The starting design is a 122-residue nanobody with no reliably predicted position on its target, a polymerase nucleotidyl transferase domain-containing protein from Cyanophyceae. All structures and binding outcomes here are computed, and no experiment backs them.

Target sequence: MGCSTAIRTIQDLQERRDELLAIFAKHGAHSVRIFGSVARGEATDKSDIDFLIDYDRNCTSAWFPGGLINDLESFLNSKVDITTVRGLSPLIAENVFQEAIEL

Starting nanobody: QVQLQESGGGLVQAGGSLRLSCTTSGFTDSIDYVSWFRQAPGEEREFVGAINWGGTKTYYADSVKGRFTISRDNAKNTFYLQMNSLKTEDTAVYYCAALDKSRPYLYKYDYWGQGTQVTVSS

This is the structural model for those sequences.
Amino acid sequence: MGCSTAIRTIQDLQERRDELLAIFAKHGAHSVRIFGSVARGEATDKSDIDFLIDYDRNCTSAWFPGGLINDLESFLNSKVDITTVRGLSPLIAENVFQEAIEL
Amino acid sequence: QVQLQESGGGLVQAGGSLRLSCTTSGFTDSIDYVSWFRQAPGEEREFVGAINWGGTKTYYADSVKGRFTISRDNAKNTFYLQMNSLKTEDTAVYYCAALDKSRPYLYKYDYWGQGTQVTVSS
Repeated sequence: MGCSTAIRTIQDLQERRDELLAIFAKHGAHSVRIFGSVARGEATDKSDIDFLIDYDRNCTSAWFPGGLINDLESFLNSKVDITTVRGLSPLIAENVFQEAIEL
Repeated sequence: QVQLQESGGGLVQAGGSLRLSCTTSGFTDSIDYVSWFRQAPGEEREFVGAINWGGTKTYYADSVKGRFTISRDNAKNTFYLQMNSLKTEDTAVYYCAALDKSRPYLYKYDYWGQGTQVTVSS
């Protein structure tokens, strides 16, 4: 385990799928998809990792999604952005759903 | 670079009205939409509504449709959210945000204000 490698592809994330899904589930999140530059194959080492999720409203706290973001950024050593299906703007929703890739 | 600043938040009784302002500055030539979002503690940030830069198209979330109106003052580059018939569930921090058409590959809002608190008491 020499140098840390930036997350830039779907394959990078899918190699860690089970661990990632456990982190999401800890925070009540499910139906995890990737969109944005990682999903399009255009990510750089400066790109955020964009996740689209659903979640169980009964399992969230006032810290949601900050706690989820903190855990994901610690695990992936990369900046993470969380978007929920319910919170998604209709102006971009169709494009996000078209490019989203299931984790 | 676009900058957004919300103002007009405050405490209001249920059934009352409040008007929020979003003042835009900086280079705005590529802005497609200005949108309003809100976030209550422990909740996801949710879309409230949007207006295109030219002011000719508006969109509203179902939860606010008929009660909230978005408008623009073209002369002042200011956008308004008029909130009527307010309910306690409308209590949240309200944000304005801008969608930049020159960056089609990002499909997310690039510019955000700092937010303004709206509290609706019963």

Residues are numbered sequentially along each chain, not by an antibody scheme. Each variant changes the nanobody's parent sequence, meaning the best design so far, and its changes carry forward only if it improves on that parent.

What does Y109A do to binding? The binder's Tyr109 lies in CDR3, the third binding loop, and has no partners that can be assigned. The change is predicted to weaken binding. The variant has no dependable placement either, so contacts cannot explain the loss.

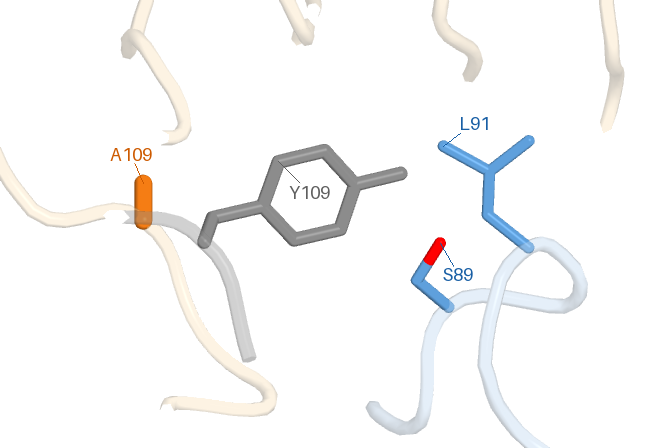
Y109A is shown with the old side chain in gray, the new one in orange, and target Ser89 and Leu91 in blue. These views use one predicted model apiece and draw its polar contacts as dashes; the text counts only contacts that most of the models share.

Does L106P make the nanobody bind better? Leu106, also in CDR3, likewise has no assignable contacts. Yes, predicted binding goes up, and this becomes the parent sequence. The nanobody now settles onto the target, with the backbone of Pro106 hydrogen-bonded to target Asn95. Proline restricts backbone motion and may hold the loop in a shape that fits.

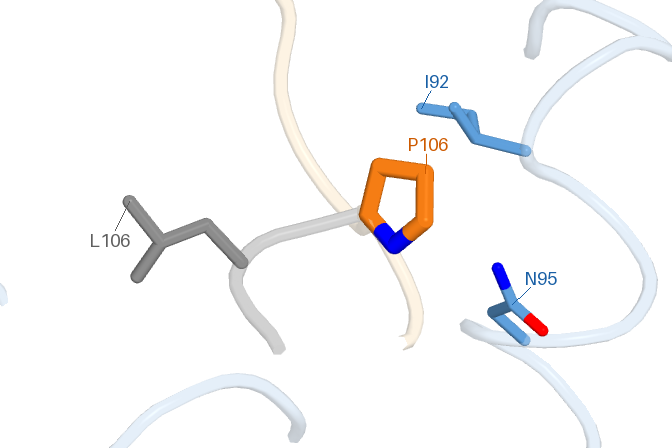
L106P is shown with target Ile92 and Asn95, the old binder laid onto the new pose.

Is binding impaired by Y105F? In the parent, CDR3's Tyr105 only grazes target Asn95. Yes, modelled binding is impaired, and the placement becomes uncertain. Only a hydroxyl is removed, and so faint a contact does not explain why that matters.

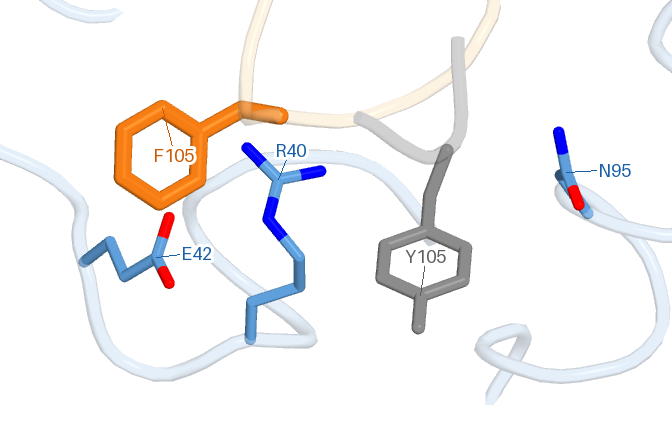
Y105F is laid onto the earlier pose, with target Arg40, Glu42 and Asn95.

What does L99Q+Y107F do to binding? In CDR3, Leu99 rests against target Leu91 and Ile92, while Tyr107 lies against target Phe35, Gly36 and Arg40. The pair greatly weakens predicted binding and leaves no trustworthy placement. Polar glutamine probably suits the greasy patch poorly, but its effect cannot be separated from the loss of the tyrosine hydroxyl.

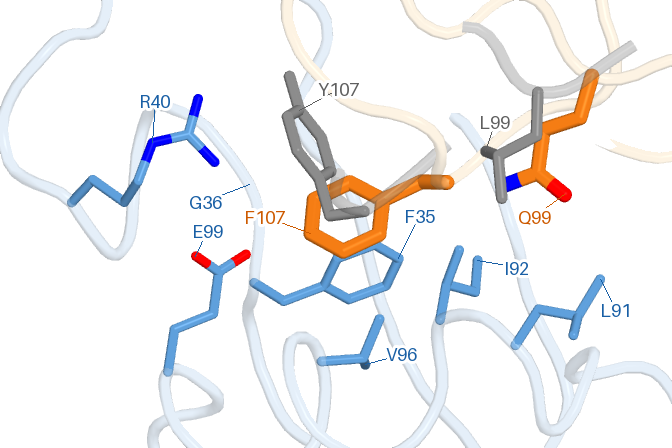
L99Q+Y107F is shown with target residues including Phe35, Arg40, Leu91 and Ile92.

Does P106W improve binding? It replaces the proline whose backbone bonds to target Asn95. No, the variant is predicted to bind worse, and its position is unresolved. Since leucine also does worse here, proline's constraint on the loop may count for more than hydrophobic bulk.

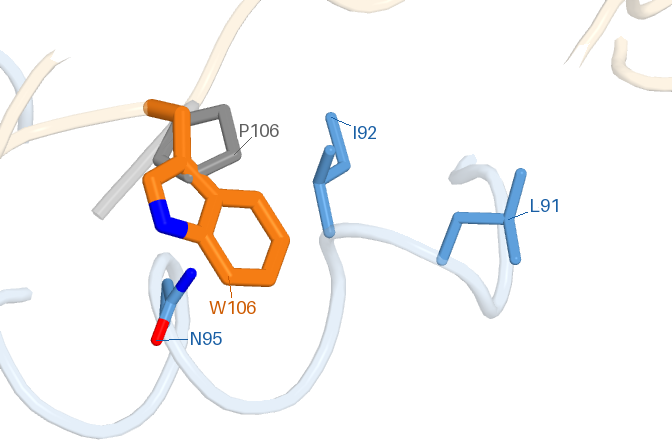
P106W appears with target Leu91, Ile92 and Asn95.

Is binding impaired by Y109W? In the current parent, Tyr109 leans on target Ser89 and hydrogen-bonds to it. Yes, predicted binding is severely impaired, with no clear arrangement of the complex. Tryptophan is still aromatic, but its larger ring and differently placed donor may be unable to reproduce tyrosine's fit.

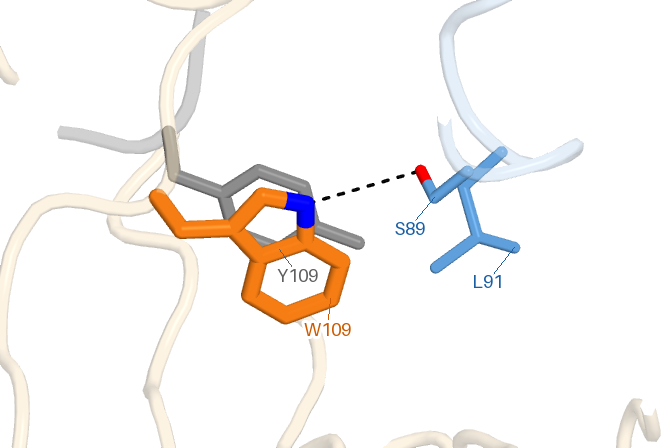
Y109W appears with target Ser89 and Leu91.

What does Y33I+Y107R do to binding? Tyr33 in CDR1 contacts target Leu91, and Tyr107 meets target Phe35, Gly36 and Arg40. Nothing notable happens: predicted binding holds steady, and the parent stays.

Ile33 keeps the contact with Leu91. Arg107 reaches target Asn95 and Val96 and forms a salt bridge with Glu99, but it also presses against the target's positively charged Arg40. Elsewhere, binder Pro106 gains target Ile92, while binder Leu99 loses target Leu91. These gains and costs plausibly cancel.

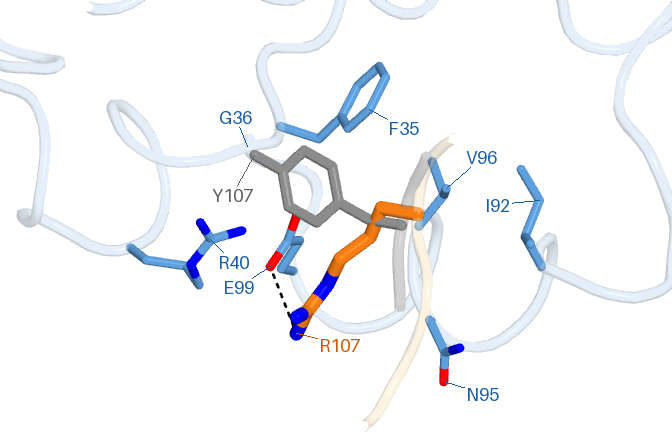
Y107R is shown with target residues including Arg40, Asn95, Val96 and Glu99.

Does Y109S make the nanobody bind better? It swaps the tyrosine that touches and bonds to target Ser89 for a small residue that also carries a hydroxyl. No, predicted binding is far worse, and the nanobody cannot be placed reliably. Serine is probably too short to put its hydroxyl in the same spot, and it has no ring to supply packing.

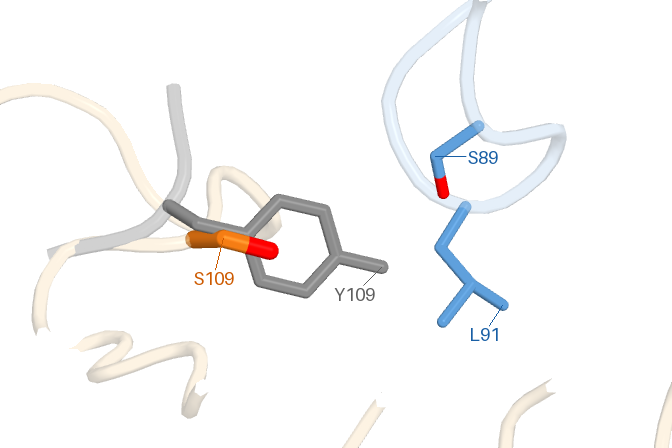
Y109S is laid onto the earlier pose, with target Ser89 and Leu91.

Is binding impaired by Y59V+Y107V? Tyr59 in CDR2 sits against target Leu91, and Tyr107 against target Phe35, Gly36 and Arg40. Not at all: predicted binding is enhanced, and both changes join L106P in the parent sequence.

Val59 only brushes target Pro90 and Leu91. Val107 keeps target Phe35 and trades Gly36 and Arg40 for Asn95 and Val96. The gain comes despite a lost salt bridge between binder Glu46 and target Arg86. A compact side chain may fit better at 107, though this pair alone cannot assign the credit.

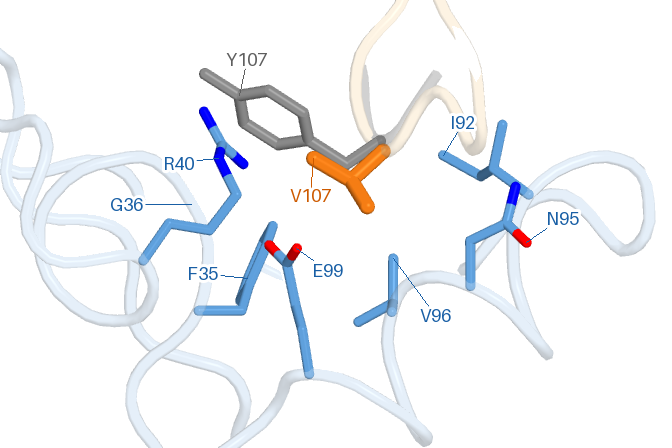
Y107V is shown with target residues including Phe35, Arg40, Asn95 and Val96.

What does Y33W do to binding? The ring of Tyr33 rests on target Leu91. The change strengthens predicted binding and enters the parent sequence. Trp33 rests on the same leucine, and its broader ring may cover that nonpolar side chain better. Binder Glu44 also gains a hydrogen bond to target Thr84, and binder Pro106 now meets target Ile92, so a small shift across the interface may contribute.

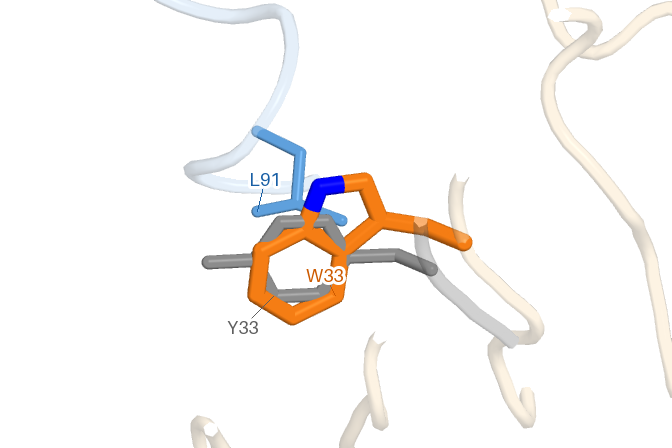
Y33W appears with target Leu91.

Does S35Y+Y109S improve binding? Ser35 in CDR1 just reaches target Leu91, while Tyr109 bonds to target Ser89 and now lies against both Ser89 and Ile92. No, the variant is expected to bind far worse, and its placement is uncertain. Y109S is already damaging alone in an earlier parent, so the result says little about tyrosine at 35.

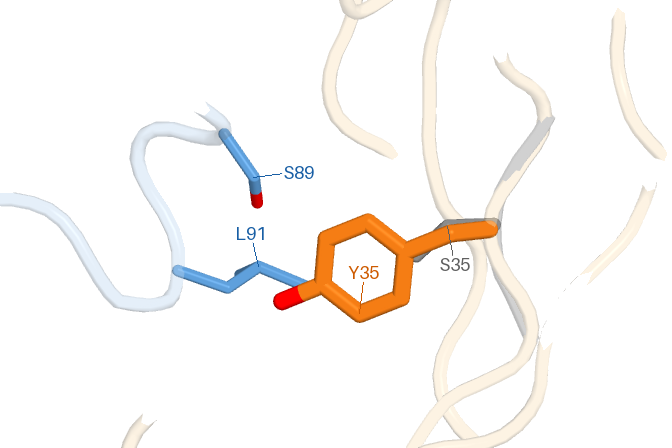
S35Y is laid onto the earlier pose, with target Ser89 and Leu91.

Is binding impaired by Y105D+Y109I? Tyr105 skims target Asn95, and Tyr109 engages target Ser89 and Ile92. Yes, computed binding is heavily impaired, and no dependable complex emerges. Isoleucine cannot make the side-chain hydrogen bond, and aspartate puts a charge where a ring was. Either could contribute.

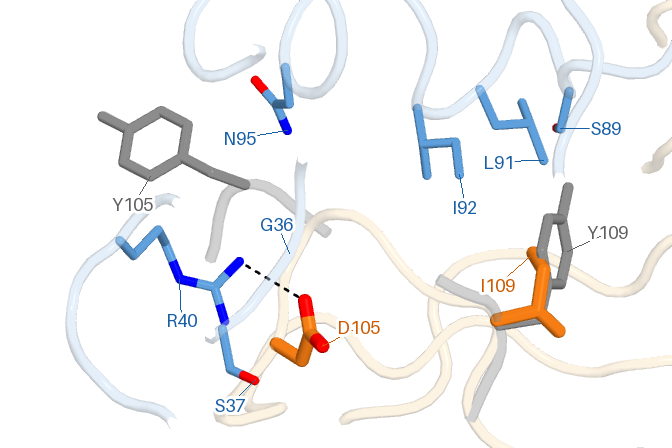
Y105D+Y109I is shown with target residues including Arg40, Ser89, Ile92 and Asn95.

What does V107N do to binding? Val107 nestles among target Phe35, Asn95, Val96 and Glu99. The change weakens predicted binding. Asn107 makes a hydrogen bond to target Glu99 but gives up valine's packing, which suggests that the bond does not repay the lost nonpolar contact.

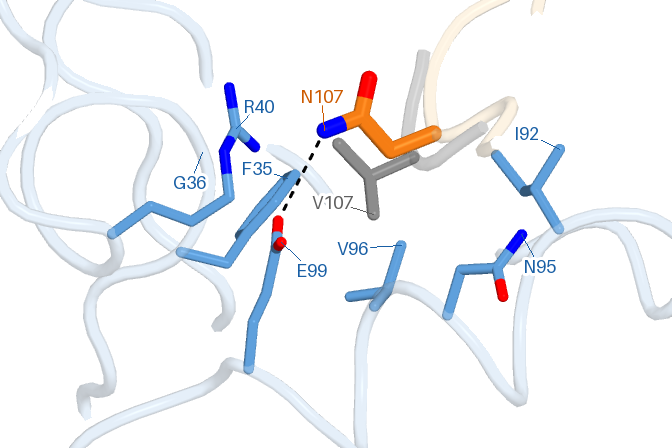
V107N is shown with target residues including Phe35, Asn95, Val96 and Glu99.

Does V107T+Y109I make the nanobody bind better? Val107 occupies that same site beside target Phe35, and Tyr109 contacts target Ser89 and Ile92. No, modelled binding is far worse.

Thr107, shaped much like valine, keeps the packing and adds hydrogen bonds to target Arg40 and Glu99. Ile109 scarcely reaches Ser89 and Ile92 and loses the hydrogen bond. Target Leu91 also exchanges its contact with binder Leu99 for one with binder Ala50. The contacts point toward position 109, but neither change is tested alone.

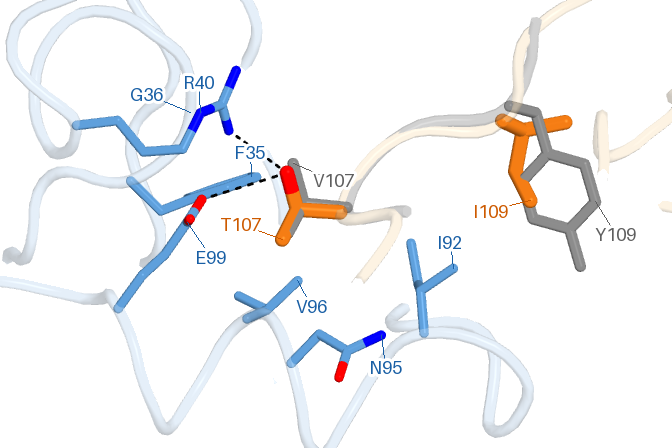
V107T+Y109I is shown with target residues including Phe35, Arg40, Ile92 and Glu99.

Is binding impaired by L99Y+Y109R? Leu99 touches target Leu91 and Ile92, and Tyr109 touches target Ser89 and Ile92. Yes, predicted binding falls sharply, leaving the nanobody's position in doubt. A bulkier ring and a positive charge may both be awkward beside this nonpolar patch, though their shares are unknown.

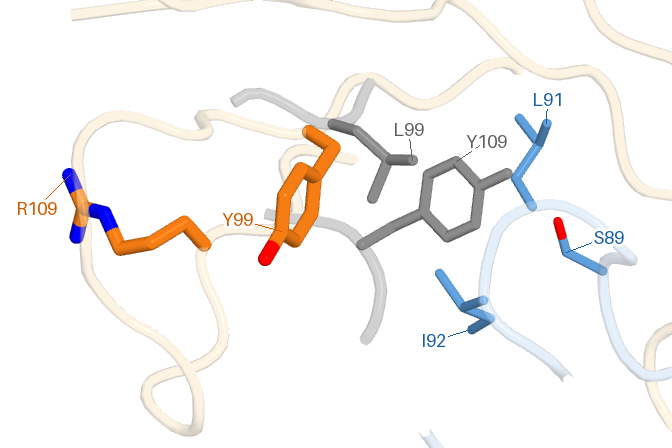
L99Y+Y109R is laid onto the earlier pose, with target Ser89, Leu91 and Ile92.

What does V107Y+Y109G do to binding? Val107 meets target Phe35, Asn95, Val96 and Glu99, and Tyr109 holds target Ser89 and Ile92. The pair greatly weakens predicted binding, and no new contacts can be read with confidence. Glycine removes the side chain and may loosen the loop, while tyrosine restores bulk at 107. Both could be costly.

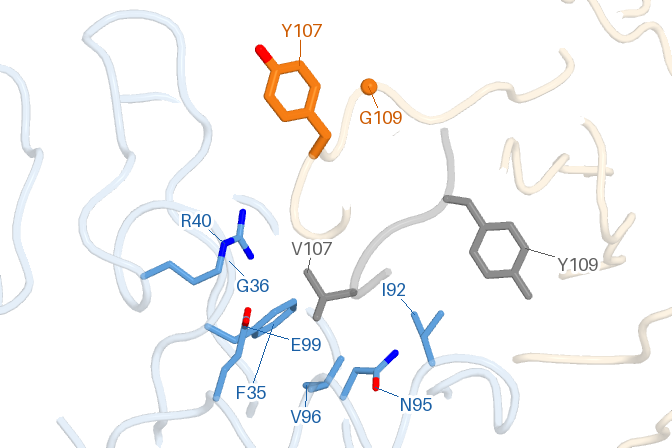
V107Y+Y109G is laid onto the earlier pose, with target residues including Phe35, Ile92 and Val96.

Does V107Y on its own improve binding? It replaces just the valine that sits among target Phe35, Asn95, Val96 and Glu99. No, the variant is predicted to bind far worse. Tyr107 returns to target Phe35, Gly36 and Arg40, leaving the helix that carries Asn95, Val96 and Glu99. This isolates valine's advantage over tyrosine in this parent, probably because the smaller side chain can tuck against that helix.

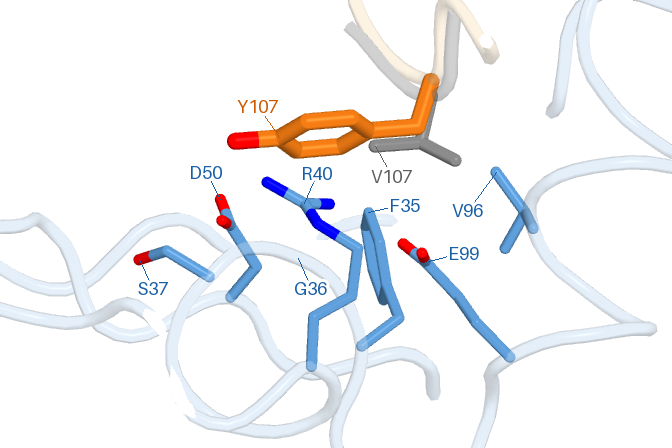
V107Y is shown with target residues including Phe35, Gly36, Arg40 and Val96.

Is binding impaired by Y109W in the present parent? Tyr109 bonds to target Ser89 and rests on it and Ile92. Yes, predicted binding is again severely impaired. This time the contacts can be read: Trp109 lies on target Ser89 and Leu91, without the hydrogen bond or the Ile92 contact. Binder Leu99 also loses target Leu91, so the larger ring may disturb its neighbors.

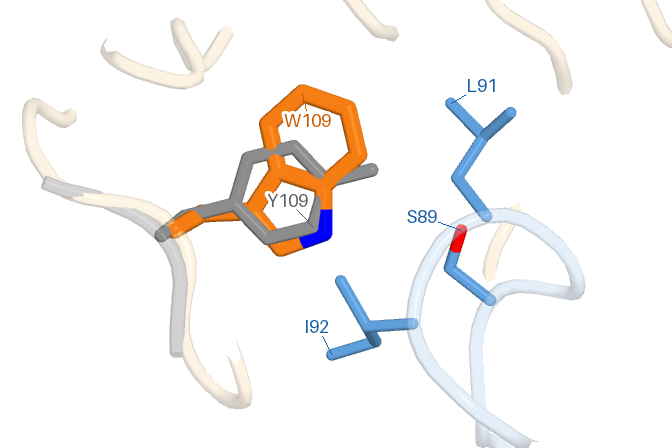
Y109W appears with target Ser89, Leu91 and Ile92.

What does Y109F do to binding? It keeps the ring that lies against target Ser89 and Ile92 and removes the hydroxyl. It weakens predicted binding, though less than tryptophan does. Phe109 contacts target Ser89, Leu91 and Ile92, but the hydrogen bond to Ser89 is gone, and binder Leu99 loses target Leu91. The ring seems to supply part of tyrosine's value, with the hydroxyl adding to it.

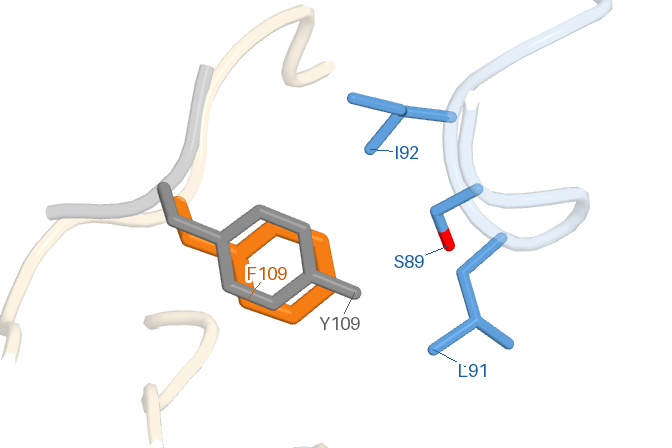
Y109F appears with target Ser89, Leu91 and Ile92.

Which design comes out best overall? It is L106P+Y59V+Y107V+Y33W, which is predicted to bind far better than the start, with moderate confidence in its modelled interface.

Final nanobody: QVQLQESGGGLVQAGGSLRLSCTTSGFTDSIDWVSWFRQAPGEEREFVGAINWGGTKTVYADSVKGRFTISRDNAKNTFYLQMNSLKTEDTAVYYCAALDKSRPYPVKYDYWGQGTQVTVSS

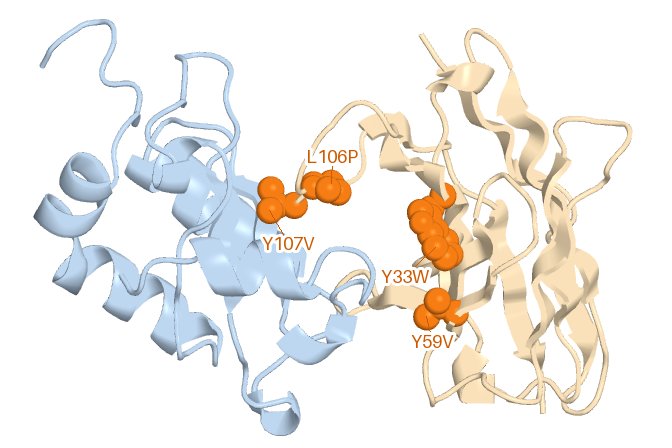
The whole final complex has the target in pale blue, the binder in pale orange, and side chains that differ from the start as orange spheres.

What does this target want from a binder? The predictions favor close cover of the target loop from Ser89 to Ile92. Binder Tyr109 offers it both a ring and a hydrogen bond, and every variant that replaces this tyrosine does worse. Tryptophan is favored over tyrosine at binder position 33, against target Leu91. Binder Leu99 adds nonpolar contact with Leu91 and Ile92, although it is never changed alone.

Along the neighboring target helix, the predictions favor proline at binder position 106, with its backbone bonded to target Asn95, and a compact, nonpolar valine at 107, between target Phe35 and the helix. Tyrosine is preferred to phenylalanine at 105 for reasons the contacts do not show. The separate value of binder Val59 is unknown.

Other binder residues support the modelled interface without being tested. Lys108 forms salt bridges with target Asp48, Asp50 and Asp81, suggesting that a positive charge suits that spot. In the framework, Glu44 pairs with target Arg86 and hydrogen-bonds to target Tyr55 and Thr84, while Phe37 and Phe47 rest on target Ser89. The backbones of binder Gly42, Glu43 and Phe47 bond to those of target Ala62, Phe64 and Gly87, respectively.

The predictions argue against replacing Tyr109 even with another aromatic, exchanging Pro106 for a bulky hydrophobic residue, putting tyrosine back at 107, or giving up the packing there for a hydrogen bond.